The target is a transcription factor zinc-finger domain-containing protein from Pseudoalteromonas phenolica, possibly just one domain of it. Its site combines a helical surface bearing M48 with neighbouring loops and a strand bearing F90.

Target sequence: MQCYQCNVKLEYDLTEIHTGYGCSECHGAWLPAKFLKAIGTVKEFDYMVFVGQVQSQVKESTELTCPSGCGQLHRHFFENSHFSYCHSCFGAWFKQGELKGFLHNFRDAKDIRVLDTADRINGLDILFDLLK

The binder is a nanobody, with residues numbered sequentially along the chain rather than by an antibody scheme.

Starting binder: QVQLVESGGGLVQAGGSLRLSCAASGFTSPIDFEYWYRQAPGKEREWVAAIDADNGKTEYADSVKGRFTISRDNAKNTVYLQMNSLKPEDTAVYYCYVMSDGQYWGQGTQVTVSA

The two are predicted to dock like this:
Amino acid sequence: MQCYQCNVKLEYDLTEIHTGYGCSECHGAWLPAKFLKAIGTVKEFDYMVFVGQVQSQVKESTELTCPSGCGQLHRHFFENSHFSYCHSCFGAWFKQGELKGFLHNFRDAKDIRVLDTADRINGLDILFDLLK
Amino acid sequence: QVQLVESGGGLVQAGGSLRLSCAASGFTSPIDFEYWYRQAPGKEREWVAAIDADNGKTEYADSVKGRFTISRDNAKNTVYLQMNSLKPEDTAVYYCYVMSDGQYWGQGTQVTVSA
């Protein structure tokens, strides 16, 4: 995984079964599709609603390259938060501060599966430290 | 080897129905998401529907909501697209797309809706 904006290797943060990536230079974050879905286990975030809204938007081109090497990222928004999205692998790139703002839109999840979520919350907190 | 085999396409009159199938085989990792896309001649490929293989949640493009239904048979490892009230503008090659340990595209199946 590479930060094409800074031309450096992304640092990864391995949390349970979900991996996020951060750039130590620009403090951007790359969240693969599996990480984005996993947000719904710790936040009131409906991944399928997210997919539907993003897929319904006009694809605004960016000069950013997908860290997985898939091609060009496109600019999108959800709940008034903006990010760059790969329509090949469905990962999202968040510039410095964008991921924190994105996650602030959602309340913590309330269902009984929260017991399994304690370790996943800790994983998101680790990734938040990389986003400073 | 991973294989995605689409079937069920064909020629149908407007107002008719078709059911597309995408049979998945050779996956060693769990399937996470399954999608249908379509591409009409001279147009960009567009998303049609998605299903989460884990919890069965679905989403649809506005142009097909209420007419198309995506579903999954876990025992057969097969995803379906039931297409009702077909219109000539639904004419396209329909593609299955699967996310698992990687991203996989089917070769497509032609749907033609005549006026």
């Amino acid at each position: 995984m590479q930060c094409y904006q800074c031309n450096v290797k992304l640092e990864y943060d391995l949390t349970e079964i979900h991996t996020g990536y951060g750039c130590s230079e620009c403090h951007g974050a790359w969240l693969p599709a599996k990480f984005l879905k996993a947000i719904g286990t710790v936040k009131e975030f409906d991944y399928m609603v997210f997919v539907g809204q993003v897929q319904s938007q006009v694809k605004e081109s960016t000069e950013l390259t997908c860290p997985s090497g898939c091609g060009q990222l496109h600019r999108h928004f959800f709940e008034n938060s903006h990010f760059s999205y790969c329509h090949s692998c469905f990962g999202a790139w968040f510039k410095q501060g964008e991921l924190k703002g994105f996650l602030h839109n959602f309340r913590d999840a309330k269902d009984i599966r929260v017991l399994d979520t304690a370790d996943r919350i800790n994983g998101l907190d680790i990734l938040f430290d990389l986003l400073k | 080897q991973v294989q995605l085999v689409e079937s069920g396409g064909g020629l149908v009159q407007a107002g008719g129905s078709l059911r597309l199938s995408c049979a998945a085989s050779g996956f060693t990792s769990p399937i996470d998401f399954e999608y249908w896309y379509r591409q009409a001649p001279g147009k960009e490929r567009e998303w049609v529907a998605a299903i989460d293989a884990d919890n069965g949640k679905t989403e649809y493009a506005d142009s097909v909501k209420g007419r198309f239904t995506i579903s999954r048979d876990n025992a057969k490892n097969t995803v379906y697209l039931q297409m009702n009230s077909l219109k000539p503008e639904d004419t396209a090659v329909y593609y299955c797309y699967v996310m698992s340990d990687g991203q996989y595209w089917g070769q497509g199946t032609q749907v033609t809706v005549s006026a």

At the start, binder D32, D52 and D54 pair with target lysines, and binder K57 pairs with target D46. Binder F33 lies against target K37, Y47 and M48, while binder Y35, Y97 and M99 gather at target F90. Every structure and binding effect here is computed, so each is a plausible estimate and none is a measurement.

## Design 1: Q103E

Is the Q103E variant predicted to bind more strongly than the start, or more weakly? More strongly, and it becomes the current lead.

In CDR3, Q103 rests on target C89. The pose shifts, and the glutamate hydrogen-bonds to target Q55 and H87 while packing on H87 and F90. Binder Y35 moves from target F90 to M48 and V51, and binder D32 lets go of target K34. A carboxylate probably suits these hydrogen-bond donors, with target K59 nearby.

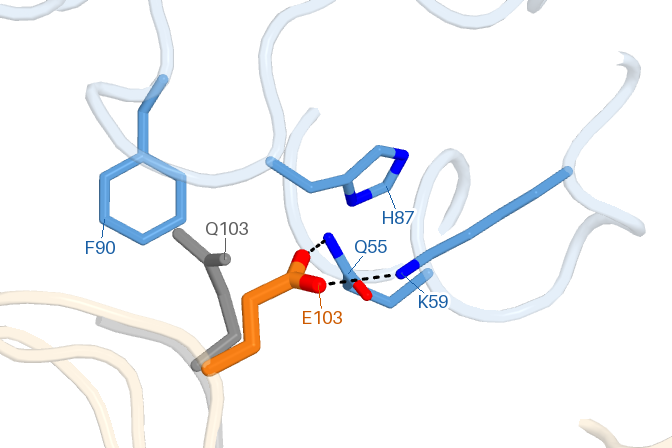
Q103E near target Q55, K59, H87 and F90, with the old binder laid onto the new pose, the old side chain gray, the new one orange and the target's residues blue. Each close-up shows one of several predicted models, with close polar atoms joined by dashes; the description keeps to bonds found in a majority of the models.

## Design 2: A50T

Would A50T be worth keeping? No, predicted binding declines sharply.

A50 in CDR2 packs on target M48, and with threonine no reliable pose emerges. A branched, polar side chain may fit poorly where a methyl group sat.

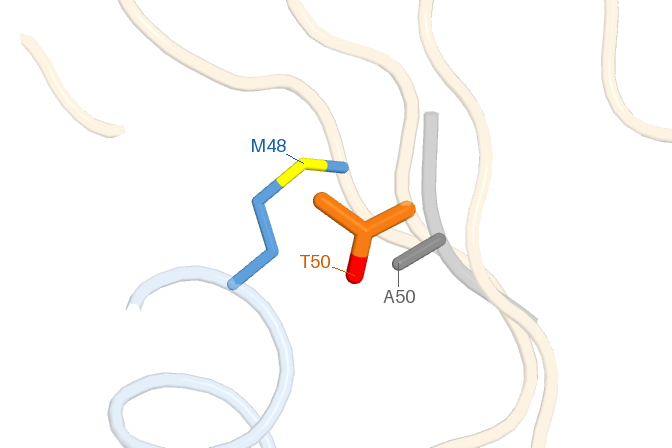
A50T beside target M48.

## Design 3: Y97L

Would Y97L be expected to raise or lower binding? Raise it, most likely, so it joins Q103E in the current lead.

Both side chains at this CDR3 position pack on target Q55, and binder W47 loses its contact with target G52. Leucine may fit the shifted pose more comfortably, but the contacts do not explain the gain.

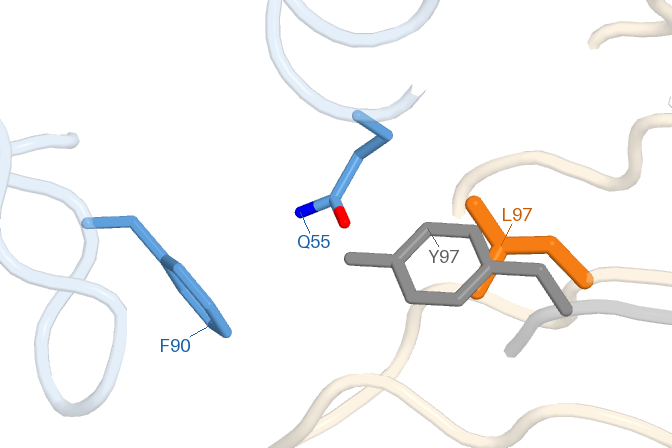
Y97L with target Q55 and F90.

## Design 4: Y35R

Does Y35R make a stronger or a weaker predicted binder than the current lead? A far weaker one.

Y35 in CDR1 covers target M48, V51 and G52 and hydrogen-bonds to the M48 backbone. Arginine leaves the binder's placement uncertain, plausibly because it brings a charge to a largely nonpolar patch.

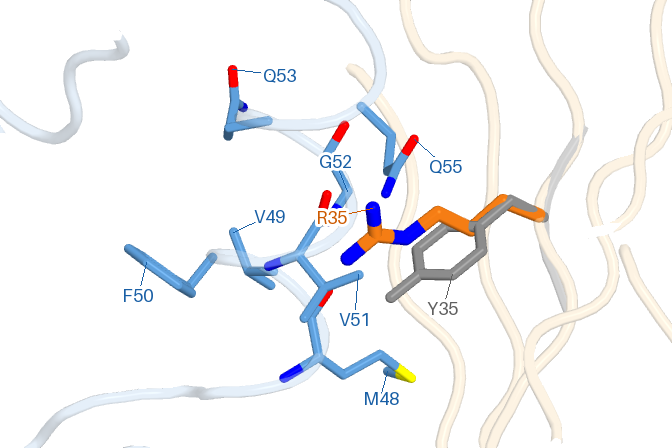
Y35R laid onto the earlier pose, beside the target stretch from M48 to Q55.

## Design 5: T58M+G102V

If T58M+G102V were adopted, would it help? No, modelled binding falls a long way.

T58 in CDR2 grazes target M48, and G102 in CDR3 grazes target F90. Neither replacement keeps a steady contact. The pose shifts, binder Y35 loses target M48 and V51, and binder D32 returns to target K34. This design alone cannot say which edit is responsible.

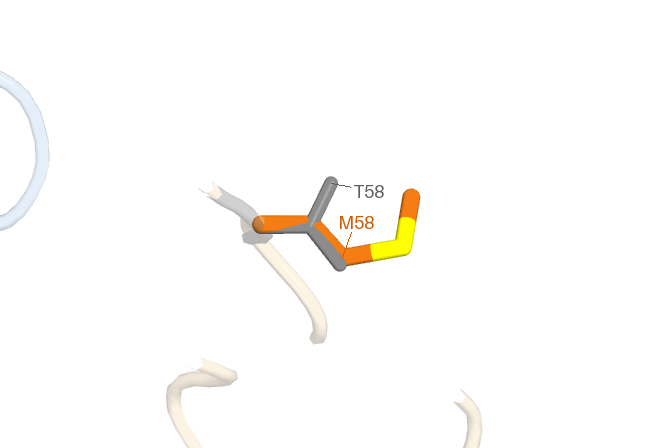
T58M with the old binder laid onto the new pose and no target residue close enough to draw.

## Design 6: K57R+E103S

Should K57R+E103S raise or lower predicted binding? Lower it, by a lot.

In CDR2, arginine keeps the salt bridge to target D46 but stops packing on target M48. Serine reaches the backbone of target S88, yet gives up the glutamate's hydrogen bonds to target Q55 and H87 and its salt bridge to target K59. That lost network is a plausible cause, though the edits are not separated.

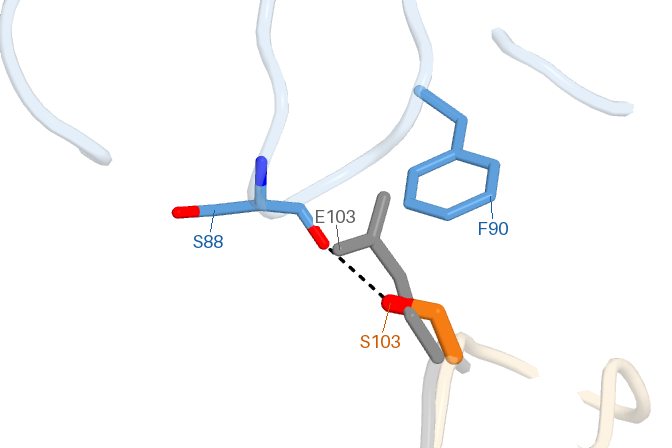
E103S near target S88 and F90, with the old binder laid onto the new pose.

## Design 7: Y35H

Which better describes the Y35H variant, stronger or weaker? Much weaker, by prediction.

Histidine only brushes target V51, where tyrosine covered M48, V51 and G52. The pose shifts, and binder framework residue Y37 loses target G52 and Q55. The smaller, more polar ring seems a poor match for this patch.

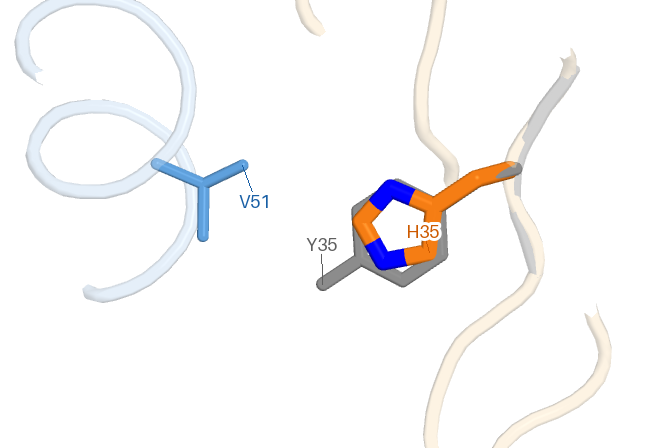
Y35H near target V51, with the old binder laid onto the new pose.

## Design 8: E59Y

Is E59Y worth adopting? No, computed binding drops steeply.

Binder E59, in CDR2, packs on target M48 and V49 but sits near the like charge of target D46. Tyrosine removes that repulsion yet packs only on M48, and binder K57 loses both D46 and M48. The bulky ring may disturb its neighbours.

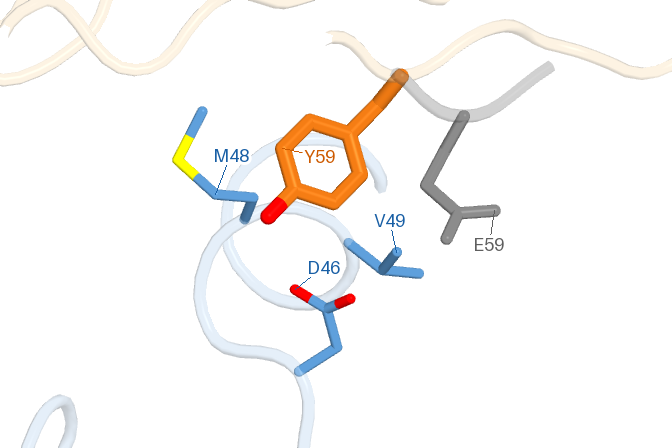
E59Y with target D46, M48 and V49.

## Design 9: D101R

Would D101R be expected to raise or lower binding? Neither; it would likely leave binding about the same, and the current lead stands.

The CDR3 aspartate skims target F90, and arginine skims target S88. Reversing the charge probably matters little so far out on the rim.

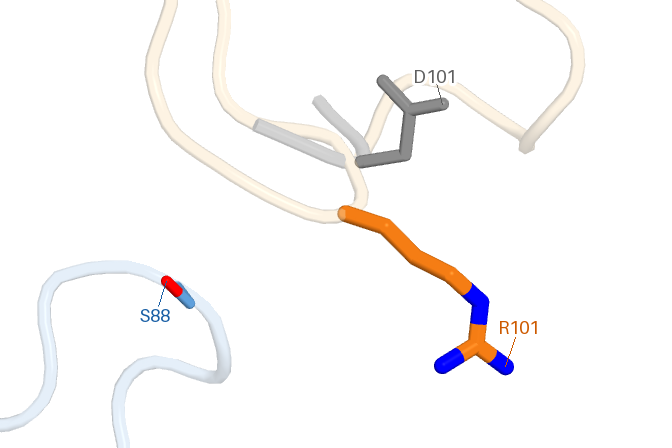
D101R near target S88.

## Design 10: G102V

Is G102V alone predicted to bind more strongly or more weakly? Far more weakly.

Valine loses glycine's light touch on target F90, and the pose shifts, taking binder Y35 from target M48 and G52 to F90. This edit is therefore enough to cause a loss like that of design 5. Branching next to the backbone may strain CDR3 in this binder.

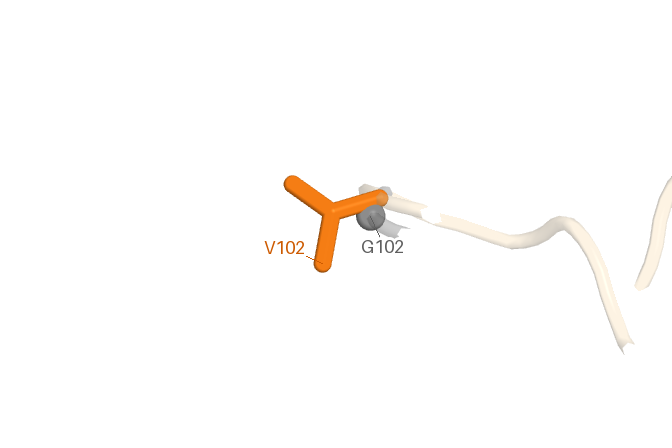
G102V with the old binder laid onto the new pose and no target residue close enough to draw.

## Design 11: F33L+S100D

Would F33L+S100D be worth keeping? No, predicted binding declines greatly.

In CDR1, leucine keeps phenylalanine's contact with target Y47 but trades M48 for K37. In CDR3, S100 only grazed target F90, whereas aspartate forms a salt bridge with target K34. Binder Y35 also stops packing on target M48. The new charge pair apparently cannot offset the looser hold on M48, though neither edit is isolated.

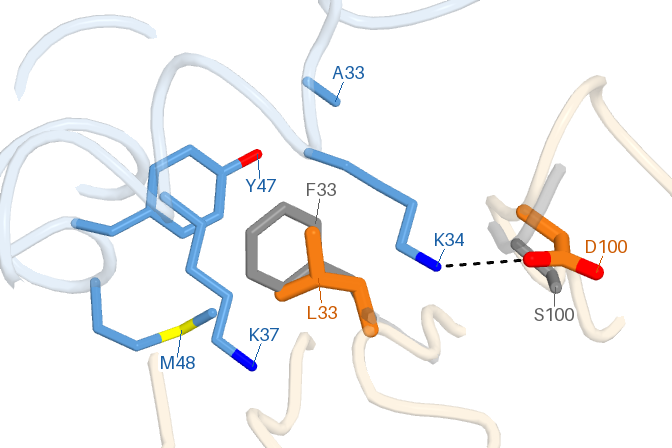
F33L+S100D with target A33, K34, K37, Y47 and M48, the old binder laid onto the new pose.

## Design 12: E103D

Is E103D expected to raise or lower binding? Lower it severely.

Aspartate keeps the charge, but no dependable pose is found. One methylene shorter, it probably cannot reach target Q55, K59 and H87 as glutamate does.

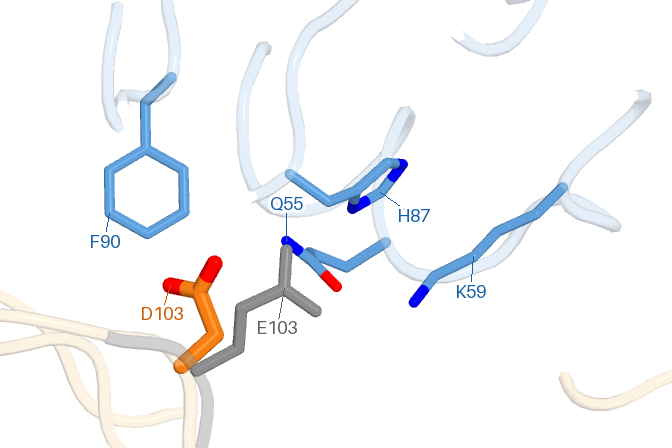
E103D laid onto the earlier pose, with target Q55, K59, H87 and F90.

## Design 13: Y35L

Is the Y35L variant a stronger binder or a weaker one? Neither; it is predicted to bind about equally, so tyrosine stays.

Leucine packs only on target V51, while binder Y37 gains a hydrogen bond to the V51 backbone and binder W47 picks up target V49 and G52. Tyrosine's own hydrogen bond thus looks dispensable if a sizeable nonpolar side chain remains and its neighbours compensate.

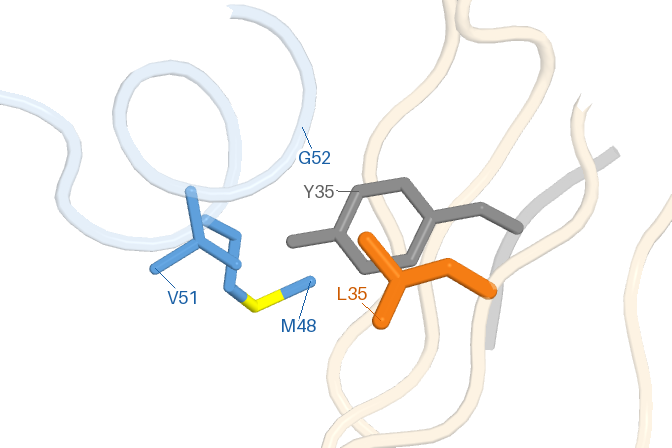
Y35L with target M48, V51 and G52.

## Design 14: F33L+E59K

If F33L+E59K were adopted, would it be worth keeping? Yes, predicted binding improves, and both edits enter the current lead.

Leucine keeps target Y47 and M48 and adds V51. Lysine turns the repulsion with target D46 into a salt bridge, taking over from binder K57, and still packs on target M48. Binder W47 gains target V49, G52 and Q53. The charge reversal is an attractive explanation, but neither edit is tried alone.

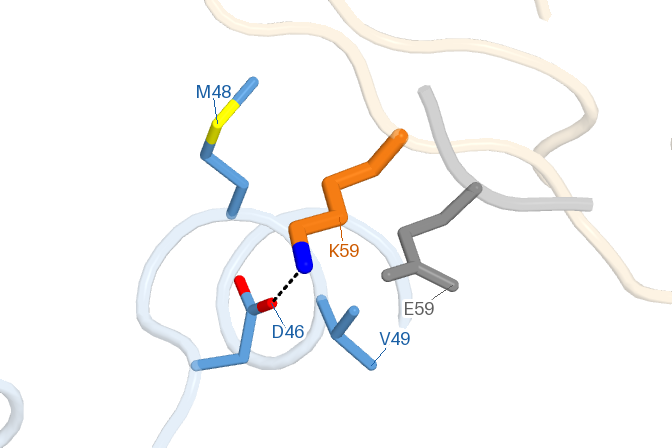
E59K with target D46, M48 and V49.

## Design 15: G102L

Would G102L likely raise or lower binding? Neither, by prediction, and glycine is retained.

Both residues just brush target S88 and F90, and binder W105 gains a contact with target Q55. Glycine is evidently not essential here. Leucine branches farther from the backbone than valine, which may matter, but the lead has also changed since valine was tried.

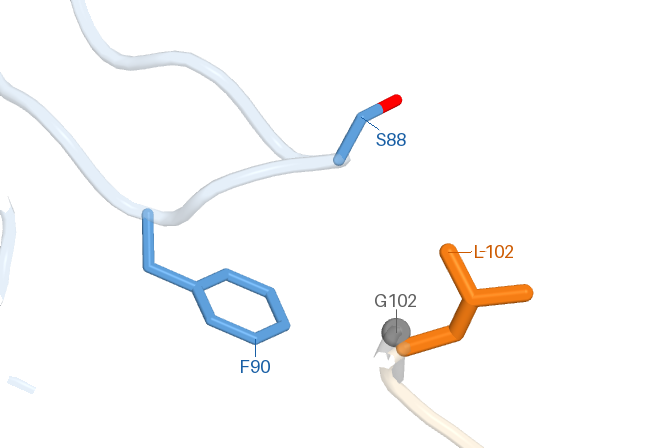
G102L near target S88 and F90.

## Design 16: D32E

Does D32E give a stronger or a weaker binder? Neither; modelled binding is about equal, and the edit is not kept.

Either acid at this CDR1 position forms a salt bridge with target K37, whose flexible side chain can probably accommodate both lengths.

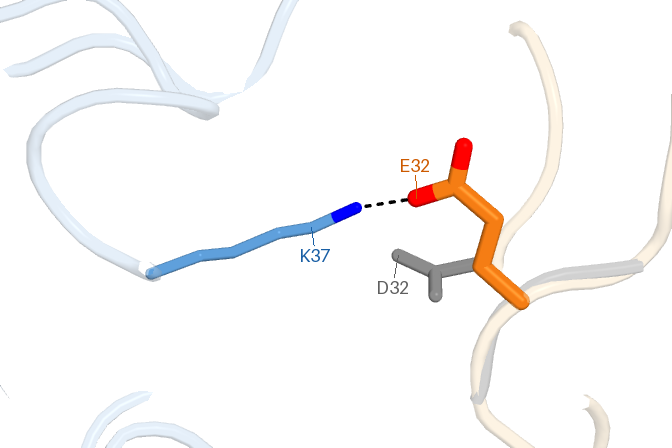
D32E with target K37.

## Design 17: L33I+Y35V

Would L33I+Y35V be worth adopting? No, predicted binding declines.

Isoleucine keeps target M48 but loses Y47 and V51, and valine makes none of tyrosine's contacts steadily. Binder D52 trades target M48 for a salt bridge with target K37. Together the edits appear to leave the nonpolar patch too thinly covered.

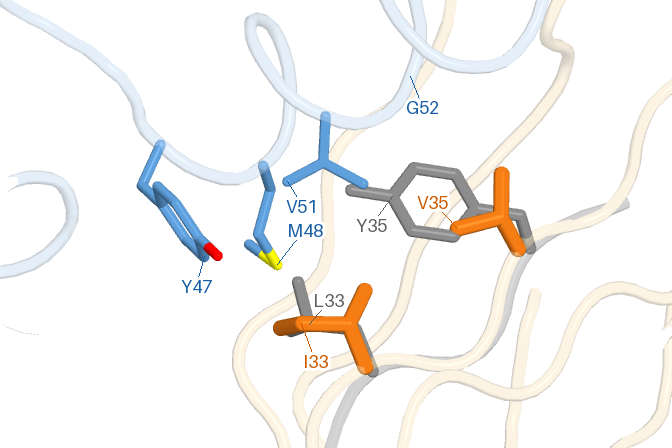
L33I+Y35V with target Y47, M48, V51 and G52.

## Design 18: D101R

On the current lead, would D101R be expected to raise or lower binding? Neither; it again makes little difference and is not kept.

Both side chains only skim target S88. Binder G102 gains a backbone hydrogen bond to that residue while binder W47 loses target Q53, changes that may roughly cancel.

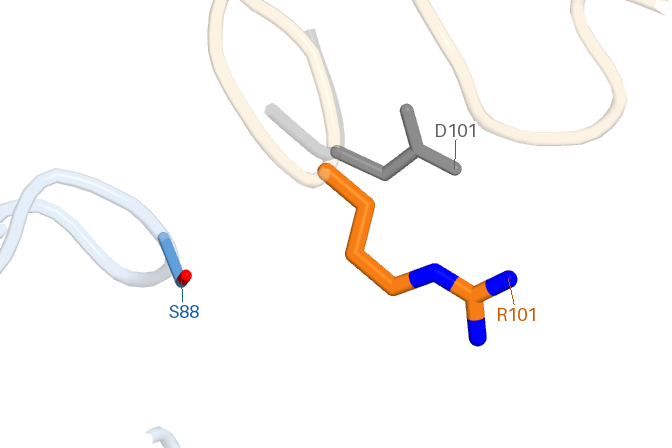
D101R beside target S88.

## What the predictions favor

The best design overall is design 14, carrying F33L+E59K+Y97L+Q103E. It is predicted to bind far better than the start, with a confidently modelled interface.

Final binder: QVQLVESGGGLVQAGGSLRLSCAASGFTSPIDLEYWYRQAPGKEREWVAAIDADNGKTKYADSVKGRFTISRDNAKNTVYLQMNSLKPEDTAVYYCLVMSDGEYWGQGTQVTVSA

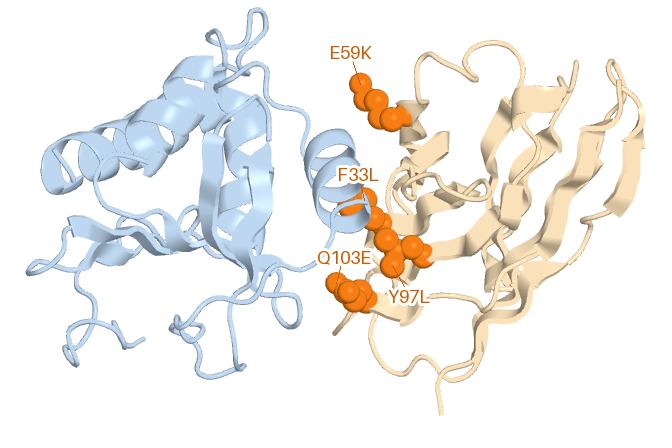
The final complex, with the target pale blue, the binder pale orange and the side chains that differ from the start as orange spheres.

The predictions favor broad nonpolar cover of the target helix at Y47, M48, V51 and G52, supplied by leucine at binder position 33 and tyrosine at 35, where leucine also serves. Binder Y37 and W47 extend that cover along the helix, L97 packs on target Q55, and M99 spans target V51 and F90.

Around this core, they favor matched charges. Binder position 103 needs the reach of glutamate to engage target Q55, K59 and H87. Lysine at binder 59 complements target D46, and either acid at binder 32 suits target K37. Binder 101 tolerates either charge.

The edits to avoid are arginine or histidine at binder 35, threonine at 50, tyrosine at 59, valine at 102 and aspartate at 103. Above all, the predictions favor designs that keep both the hold on the target helix and the glutamate's polar network.